# Interface mutations in a minibinder designed against 2-aminomuconate deaminase

Target, 2-aminomuconate deaminase from Mycobacteriaceae: MTISYSSPEVGYLDQTAFKKLGFTQNVWAGDTLYLSGIAPFTGGDPEFVVEGIGSMKEQAAFILDILLKLLEAEGLTYSNLVALTVYVTSSEEFFGVAPLLVEAFGDRAPTQTLVGVSELAHPEQRIEITAIAVRG

Starting minibinder, 73 residues: GKKMVPLISTVVTKPSPKLIKKLEDLLAETKKHKADEPEGKKSIRLLEAAIKKLKENLGTGKTVVLQLSVFYS

A model of the two together, with the target as the first chain:
């Protein structure tokens, strides 16, 4: 099984931030793609810039846009997604935001687990999404 | 008008009054618009079970696991 690593430049975190923080954004194991959790951030070297402060909807829209770009960098699209885990600081607020996911995925939606958590990496962060995709 | 499409999810969460209210509102909308459809009936059953479980565990500090199928527009 071949394992390959990349952190595509897609208007997400600074390339130097991945080295500073010690993680890879995209990792292939054979035909399965594992993506690091996507937060509503840009920058990260030296500091994160939080996108969509005050709005889980704007944060989710940003994350979905970055997710698509990361998939496209691998020759994939949303239809290659098989599993999502969505971490939120308010489960109630998420149900008002979930239509963005329905619109993005349509009738080929991946599996979804929603996890309500007490905090995420930044006080202004309301949502983070992890994803698994497969070659089609 | 965008079609209402179900979102099926596993939800791991601590109960709260705001979450219960949100699911009660979604239940009412689903009853109003989807009560006669098989997928709407499934969504209603899951929402009712989820709301019951949330109410039974409200204030206990415990996390619950819910299965939901919720329509959005």
């Amino acid at each position: 099984m071949t394992i390959s690593y990349s952190s595509p430049e897609v208007g997400y975190l600074d390339q130097t931030a991945f080295k500073k923080l010690g993680f890879t954004q995209n990792v292939w194991a054979g035909d399965t793609l594992y993506l690091s959790g996507i937060a509503p951030f840009t920058g990260g070297d030296p500091e994160f810039v939080v996108e969509g402060i005050g709005s889980m909807k704007e944060q989710a829209a940003f994350i979905l846009d970055i997710l698509l770009k990361l998939l496209e960098a691998e020759g994939l699209t949303y239809s290659n997604l098989v599993a999502l885990t969505v971490y939120v600081t308010s489960s109630e607020e998420f149900f008002g935001v979930a239509p963005l996911l329905v619109e993005a995925f349509g009738d080929r939606a991946p599996t979804q687990t929603l996890v309500g958590v007490s905090e995420l990496a930044h006080p202004e962060q309301r949502i983070e999404i992890t994803a698994i995709a497969v070659r089609g | 008008g965008k079609k209402m499409v179900p979102l099926i999810s596993t939800v791991v969460t601590k109960p709260s009054p705001k979450l219960i209210k949100k699911l009660e509102d979604l239940l009412a909308e689903t009853k109003k618009h989807k009560a006669d459809e098989p997928e709407g009936k499934k969504s209603i059953r899951l929402l009712e079970a989820a709301i019951k479980k949330l109410k039974e565990n409200l204030g206990t500090g415990k996390t619950v696991v819910l299965q939901l199928s919720v329509f959005y527009s």

The site combines a target strand, Q112 to G116, with a helical surface running from S91 to V102. The binder's first strand pairs with the target strand through backbone hydrogen bonds from T10 and V12. Its first helix lies against target S91, E92 and F95, while binder L68 and Y72 also reach F95.

Structures and outcomes alike are computed, and no binding has been measured. Each mutant is compared with the parent, the best design up to that point. Mutations always refer to binder residues.

## The paired strand and the surroundings of target F95

The first mutant carries V12→H. In the parent, V12 forms backbone hydrogen bonds with target L114 and G116 and rests against V115. The mutation is predicted to be beneficial and is carried forward. H12 makes the same contacts as valine, so these do not explain the gain.

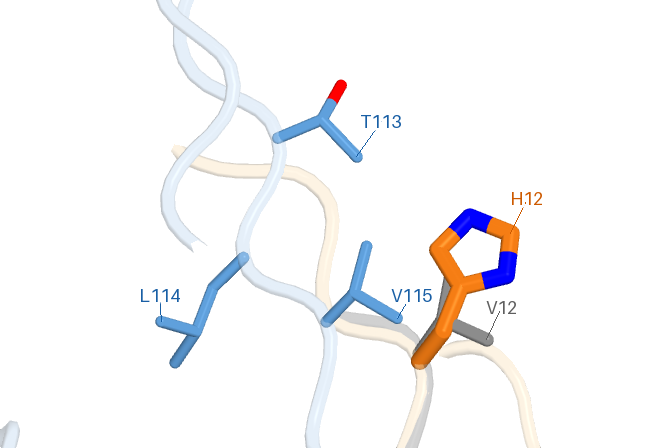
V12→H beside target T113, L114 and V115, with the old side chain in gray, the new one in orange and target residues in blue. Each close-up shows one of several predicted models, with close polar atoms joined by dashes; the text counts only contacts that most of the models share.

K22→R and L23→T are made together in the first helix, where K22 touches target E92 and F95, and L23 touches F95. The pair is computed to be unfavorable. R22 keeps the lysine's contacts and adds a salt bridge to E92, but T23 hardly reaches F95. Lost nonpolar contact may outweigh the new charge pairing, although neither mutation is tested alone.

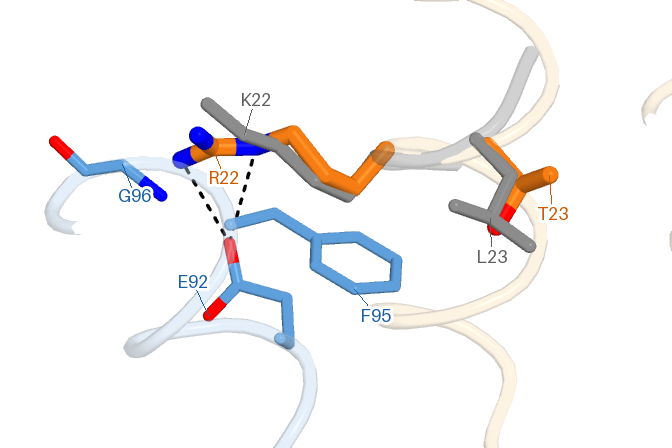
K22→R and L23→T with target E92, F95 and G96.

In the second strand, L68→Y replaces a leucine that lies against target F95. This is predicted to be strongly deleterious, and the binder can no longer be placed reliably on the target. A larger, rigid ring with a polar tip may fit poorly in the leucine's space.

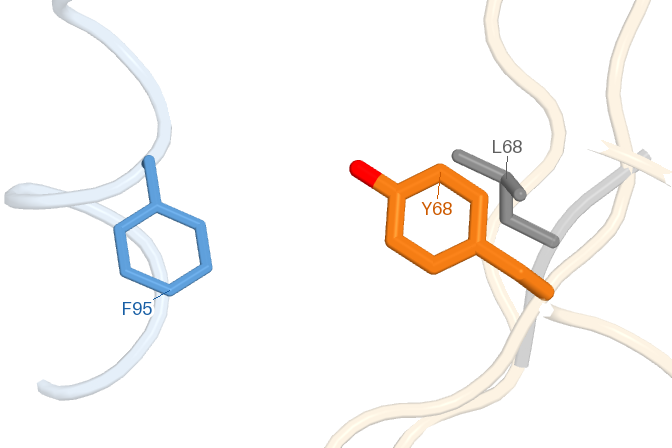
L68→Y next to target F95.

The next mutant combines I8→N in the first strand with Y72→F in the C-terminal loop. I8 only grazes target Q112, while Y72 contacts target F95, A98 and P99. The combination is computed to be favorable, and both mutations enter the parent. N8 and F72 keep their predecessors' contacts; elsewhere, binder V5 now meets target G106 and binder S9 hydrogen-bonds to target Q112. Removing the tyrosine hydroxyl plausibly suits a nonpolar patch, but the gain cannot be assigned to either mutation.

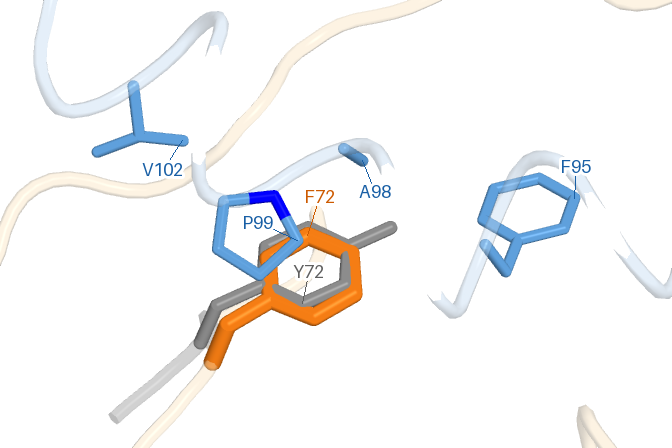
Y72→F against target F95, A98, P99 and V102.

F72→M exchanges the ring that now covers target F95, A98 and P99 for a flexible side chain. The predicted effect is strongly deleterious. M72 retains those neighbors and also reaches target V102, so the contacts alone do not account for the result. A flat, rigid ring may fit this surface better and lose less freedom on binding.

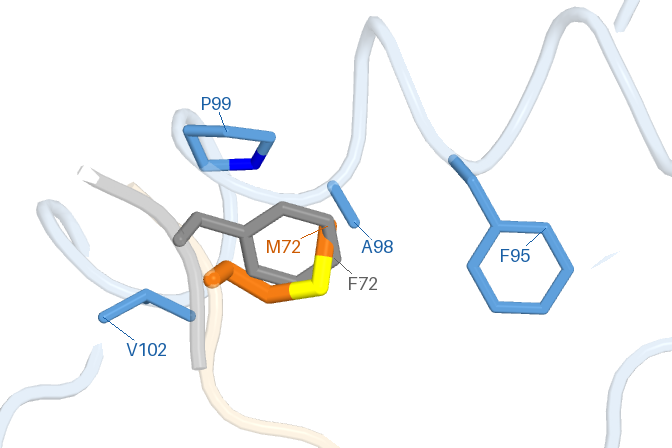
F72→M against target F95, A98, P99 and V102.

Back in the first helix, L23→W alters a leucine in contact with target F95. It is computed to be highly unfavorable, and no dependable model of the complex emerges. Tryptophan is probably too bulky here, crowding either F95 or the binder's own core.

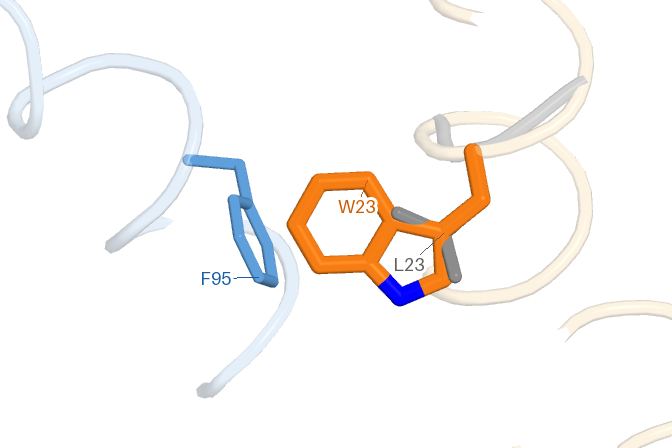
L23→W near target F95, with the mutant laid onto the parent's pose.

L19→Q is paired with K22→R in the same helix. Both original residues touch target E92 and F95, and L19 also meets S91. Together the mutations are predicted to be strongly deleterious, leaving the binder's position uncertain. A polar amide may be a poor substitute for leucine beside the F95 ring, though R22, present in the earlier unfavorable pair as well, could contribute.

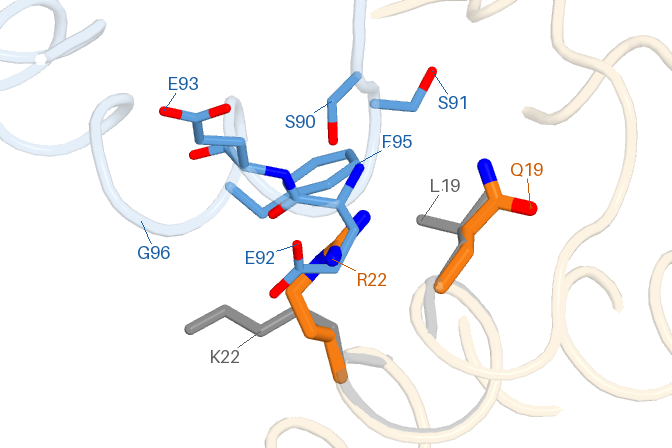
L19→Q and K22→R laid onto the parent's pose, with target residues including S91, E92 and F95.

Another double mutant carries V11→I, at a strand position against target L114, and L26→T, at a helix position against target F95. The computed outcome is highly unfavorable. I11 still meets L114, whereas T26 has almost no contact with F95. Binder F72 gains target V102, but binder V5 loses G106, L19 loses F95, and the hydrogen bond from S9 to target Q112 disappears. Such scattered changes suggest a shift across the interface, which either mutation could cause.

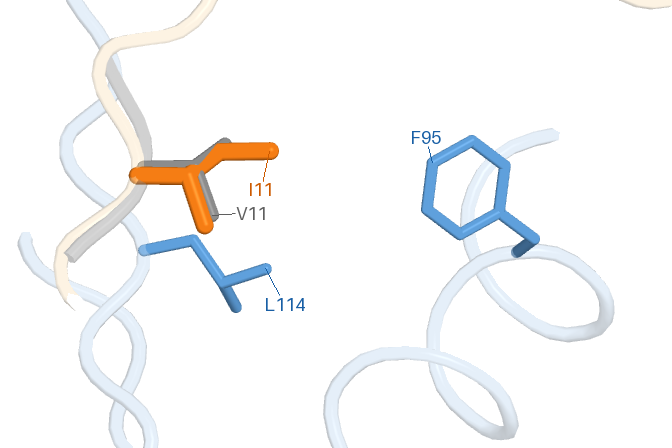
V11→I with target F95 and L114.

## The two ends of the first strand

T13→L changes a threonine that hydrogen-bonds to target S91. The mutation is predicted to be strongly deleterious and yields no trustworthy bound arrangement. Leucine has no hydroxyl and takes more room, so the likely cost is a lost polar contact, perhaps compounded by crowding.

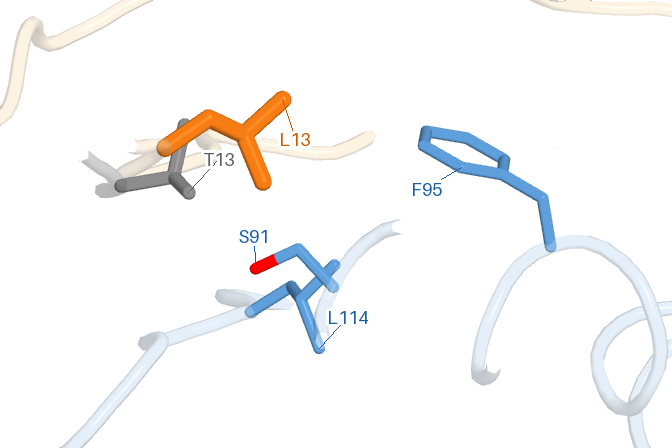
T13→L among target S91, F95 and L114.

At the strand's other end, L7→F replaces a leucine that in this parent contacts target F94, V102 and Q112. This mutant is computed to be unfavorable. F7 keeps those contacts and extends to target A98 and L101. Touching more residues need not mean fitting better, and the ring may be too large to settle as leucine does.

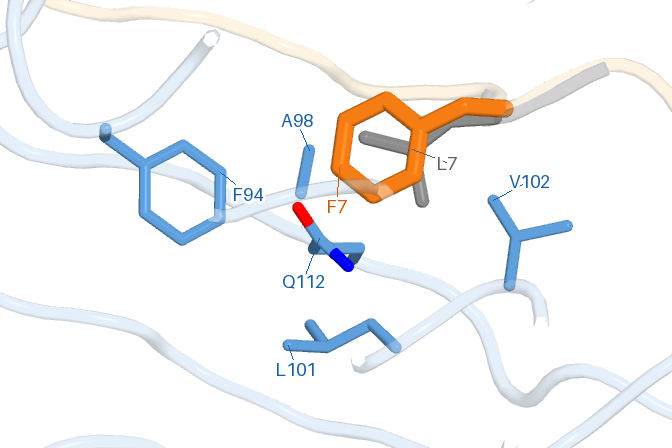
L7→F with target F94, A98, L101, V102 and Q112.

## The helix facing target E92 and the C-terminal loop

L19→E puts an acidic side chain where leucine touches target S91, E92 and F95. It is predicted to be strongly deleterious, with no well-defined placement of the binder. The carboxylate would probably be repelled by E92 and poorly solvated against F95. The glutamine-containing mutant is also consistent with a need for a nonpolar residue here.

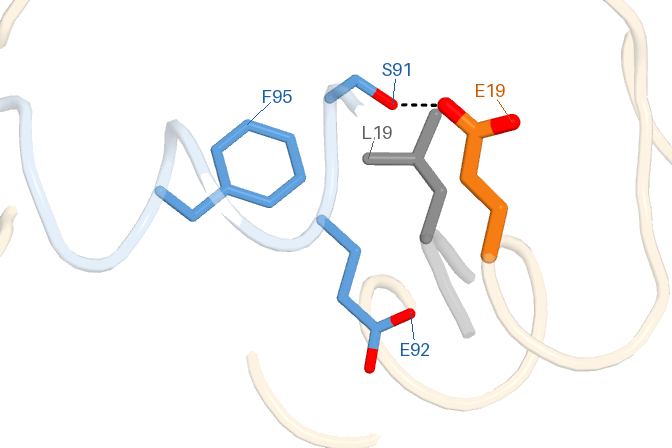
L19→E facing target S91, E92 and F95.

The neighboring mutation K18→S shortens a lysine that lies alongside target E92. The change is computed to be highly unfavorable. S18 still touches E92, but binder S9 loses its hydrogen bond to target Q112, and binder L26 separates from target F95. Lysine may offer useful positive charge near E92, and serine's lower helix propensity may also unsettle this segment.

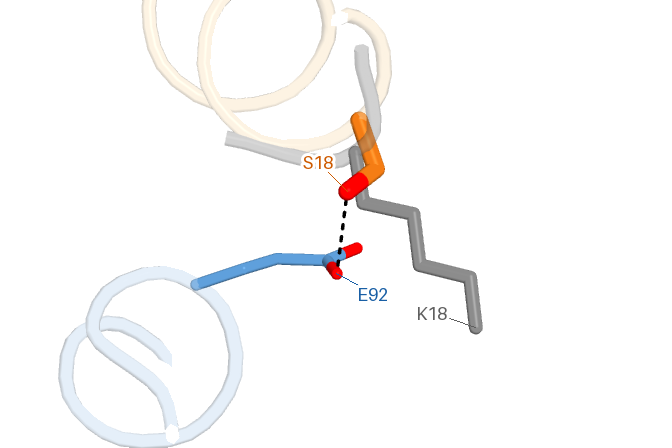
K18→S beside target E92.

K18→Y and F72→I together alter the lysine next to target E92 and the ring over target F95, A98 and P99. Their predicted effect is strongly deleterious, and the modelled complex is too uncertain for contacts to be read. Both positions also fare badly in single mutants, so losing the charge, the ring or both could be responsible.

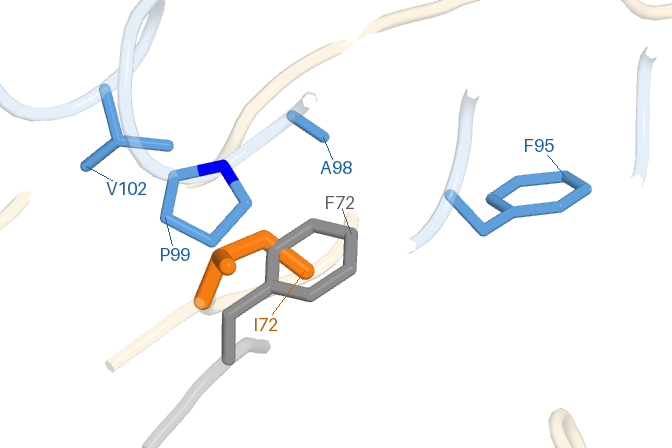
F72→I against target F95, A98, P99 and V102.

## The middle of the paired strand

V11→N replaces the valine resting on target L114. This mutation is computed to be highly unfavorable, and the binder finds no convincing position. Asparagine is polar and less inclined than valine to form a strand, so it may disturb both the L114 contact and the backbone pairing on either side.

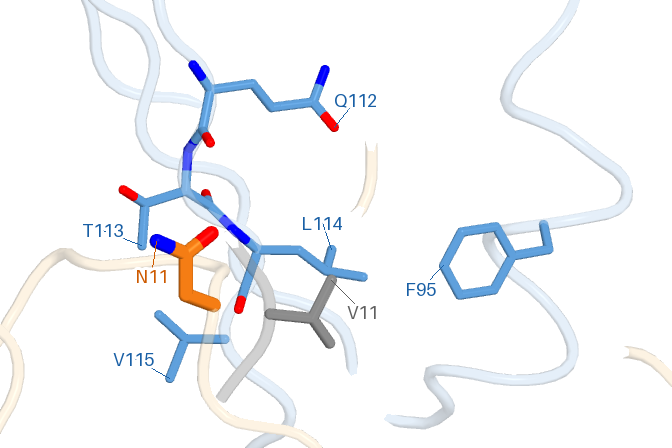
V11→N laid onto the parent's pose, with target F95 and Q112 to V115.

T10→Y alters a residue whose backbone hydrogen-bonds to target Q112 and L114. The result is predicted to be strongly deleterious. Y10 preserves the backbone bonds, but adjacent binder S9 no longer hydrogen-bonds to Q112. The compact, β-branched threonine may support a local geometry that tyrosine distorts.

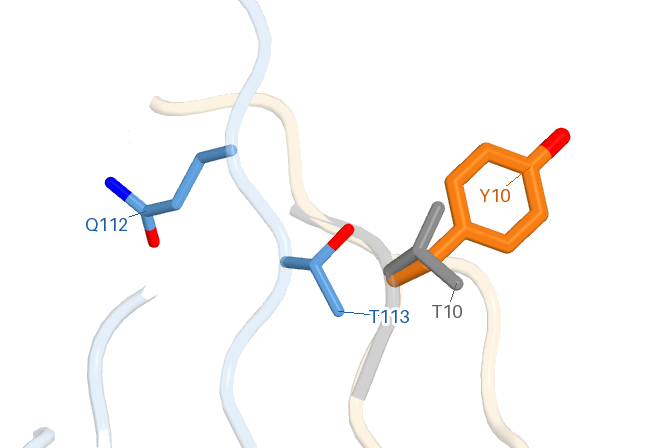
T10→Y alongside target Q112 and T113.

## Side chains along the target's helical surface

K22→I removes the charge from a helix residue touching target E92 and F95. It is computed to be unfavorable. I22 keeps both neighbors and binder S16 gains a hydrogen bond to E92, but binder L19 loses target S91 and binder L26 loses F95. The helix appears to sit differently, and the missing positive charge near E92 may add to the cost.

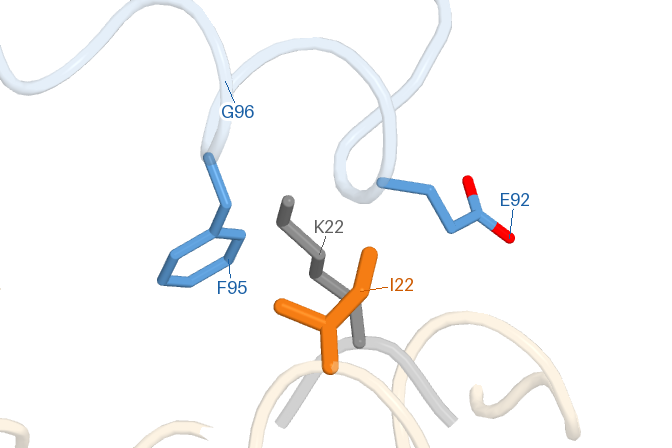
K22→I with target E92, F95 and G96.

L19→F places an aromatic ring at the position that meets target S91, E92 and F95. The mutation is predicted to be beneficial, and this mutant becomes the parent. F19 keeps the leucine's contacts, while binder L7 and V11 now also reach F95. A larger residue that remains nonpolar seems to help the binder close around the target's ring.

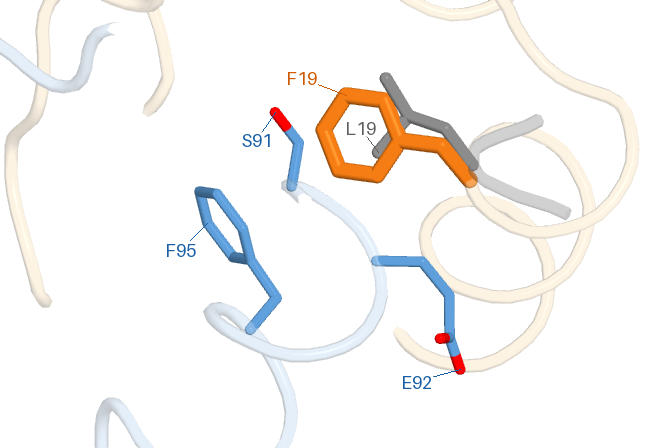
L19→F facing target S91, E92 and F95.

L7→F is then made in the F19 parent, where L7 touches target F95, A98, V102 and Q112. As before, it is computed to be unfavorable, and leucine stays. F7 adds target F94 and L101 but gives up F95; binder L23 gains contact with F95, and binder V5 loses target D107. The same outcome in two backgrounds suggests that this space suits leucine better than a bulkier ring.

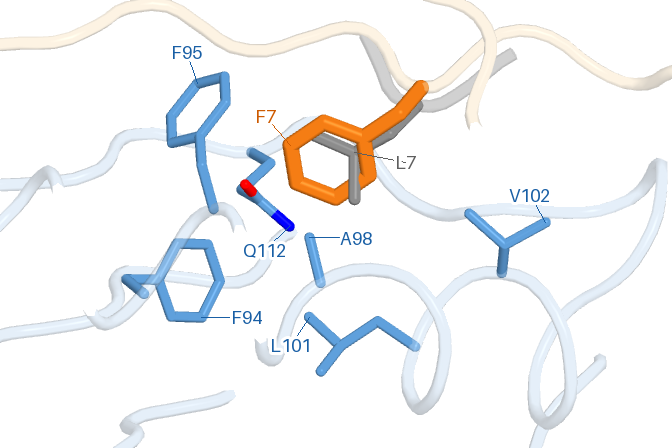
L7→F with target F94, F95, A98, L101, V102 and Q112.

## The complete interface

The best design carries I8→N, V12→H, L19→F and Y72→F. It is computed to be far more favorable than the starting design, and its interface is predicted with confidence.

Its sequence: GKKMVPLNSTVHTKPSPKFIKKLEDLLAETKKHKADEPEGKKSIRLLEAAIKKLKENLGTGKTVVLQLSVFFS

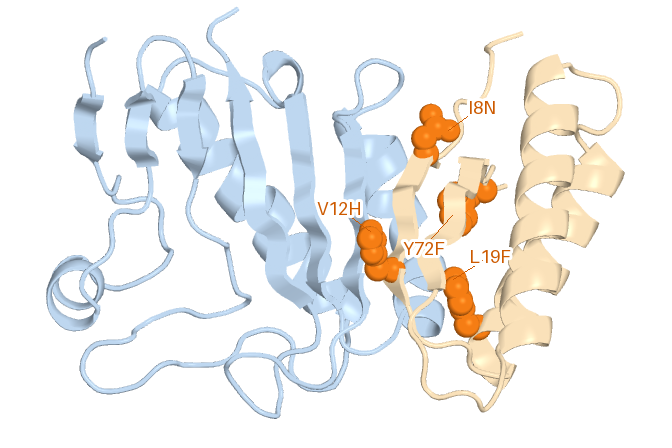
The whole final complex, with the target in pale blue, the binder in pale orange and side chains that differ from the start as orange spheres.

The predictions favor a binder that pairs a strand with target Q112 to G116 and surrounds target F95 with well-fitted nonpolar side chains. Along the binder's strand, they favor threonine at 10 and histidine at 12 for the paired positions, a compact hydrophobic residue at 11, and the small polar S9 and T13, which hydrogen-bond to target Q112 and S91. Around F95, they favor phenylalanine at binder positions 19 and 72 and leucine at 7 and 68. Binder L23 and L26 are also worth retaining, although they are not direct contacts in the final model and L26 is changed only in a double mutant. Near target E92, lysine is preferred at binder positions 18 and 22.

The predictions argue against polar or acidic residues at binder position 19, a polar residue at 11, and the loss of the hydroxyl at 13, the ring at 72 or either lysine's charge. They also disfavor added bulk for its own sake: an aromatic ring is predicted to help at 19, but those tried at 7, 10, 23 and 68 are all computed to be unfavorable.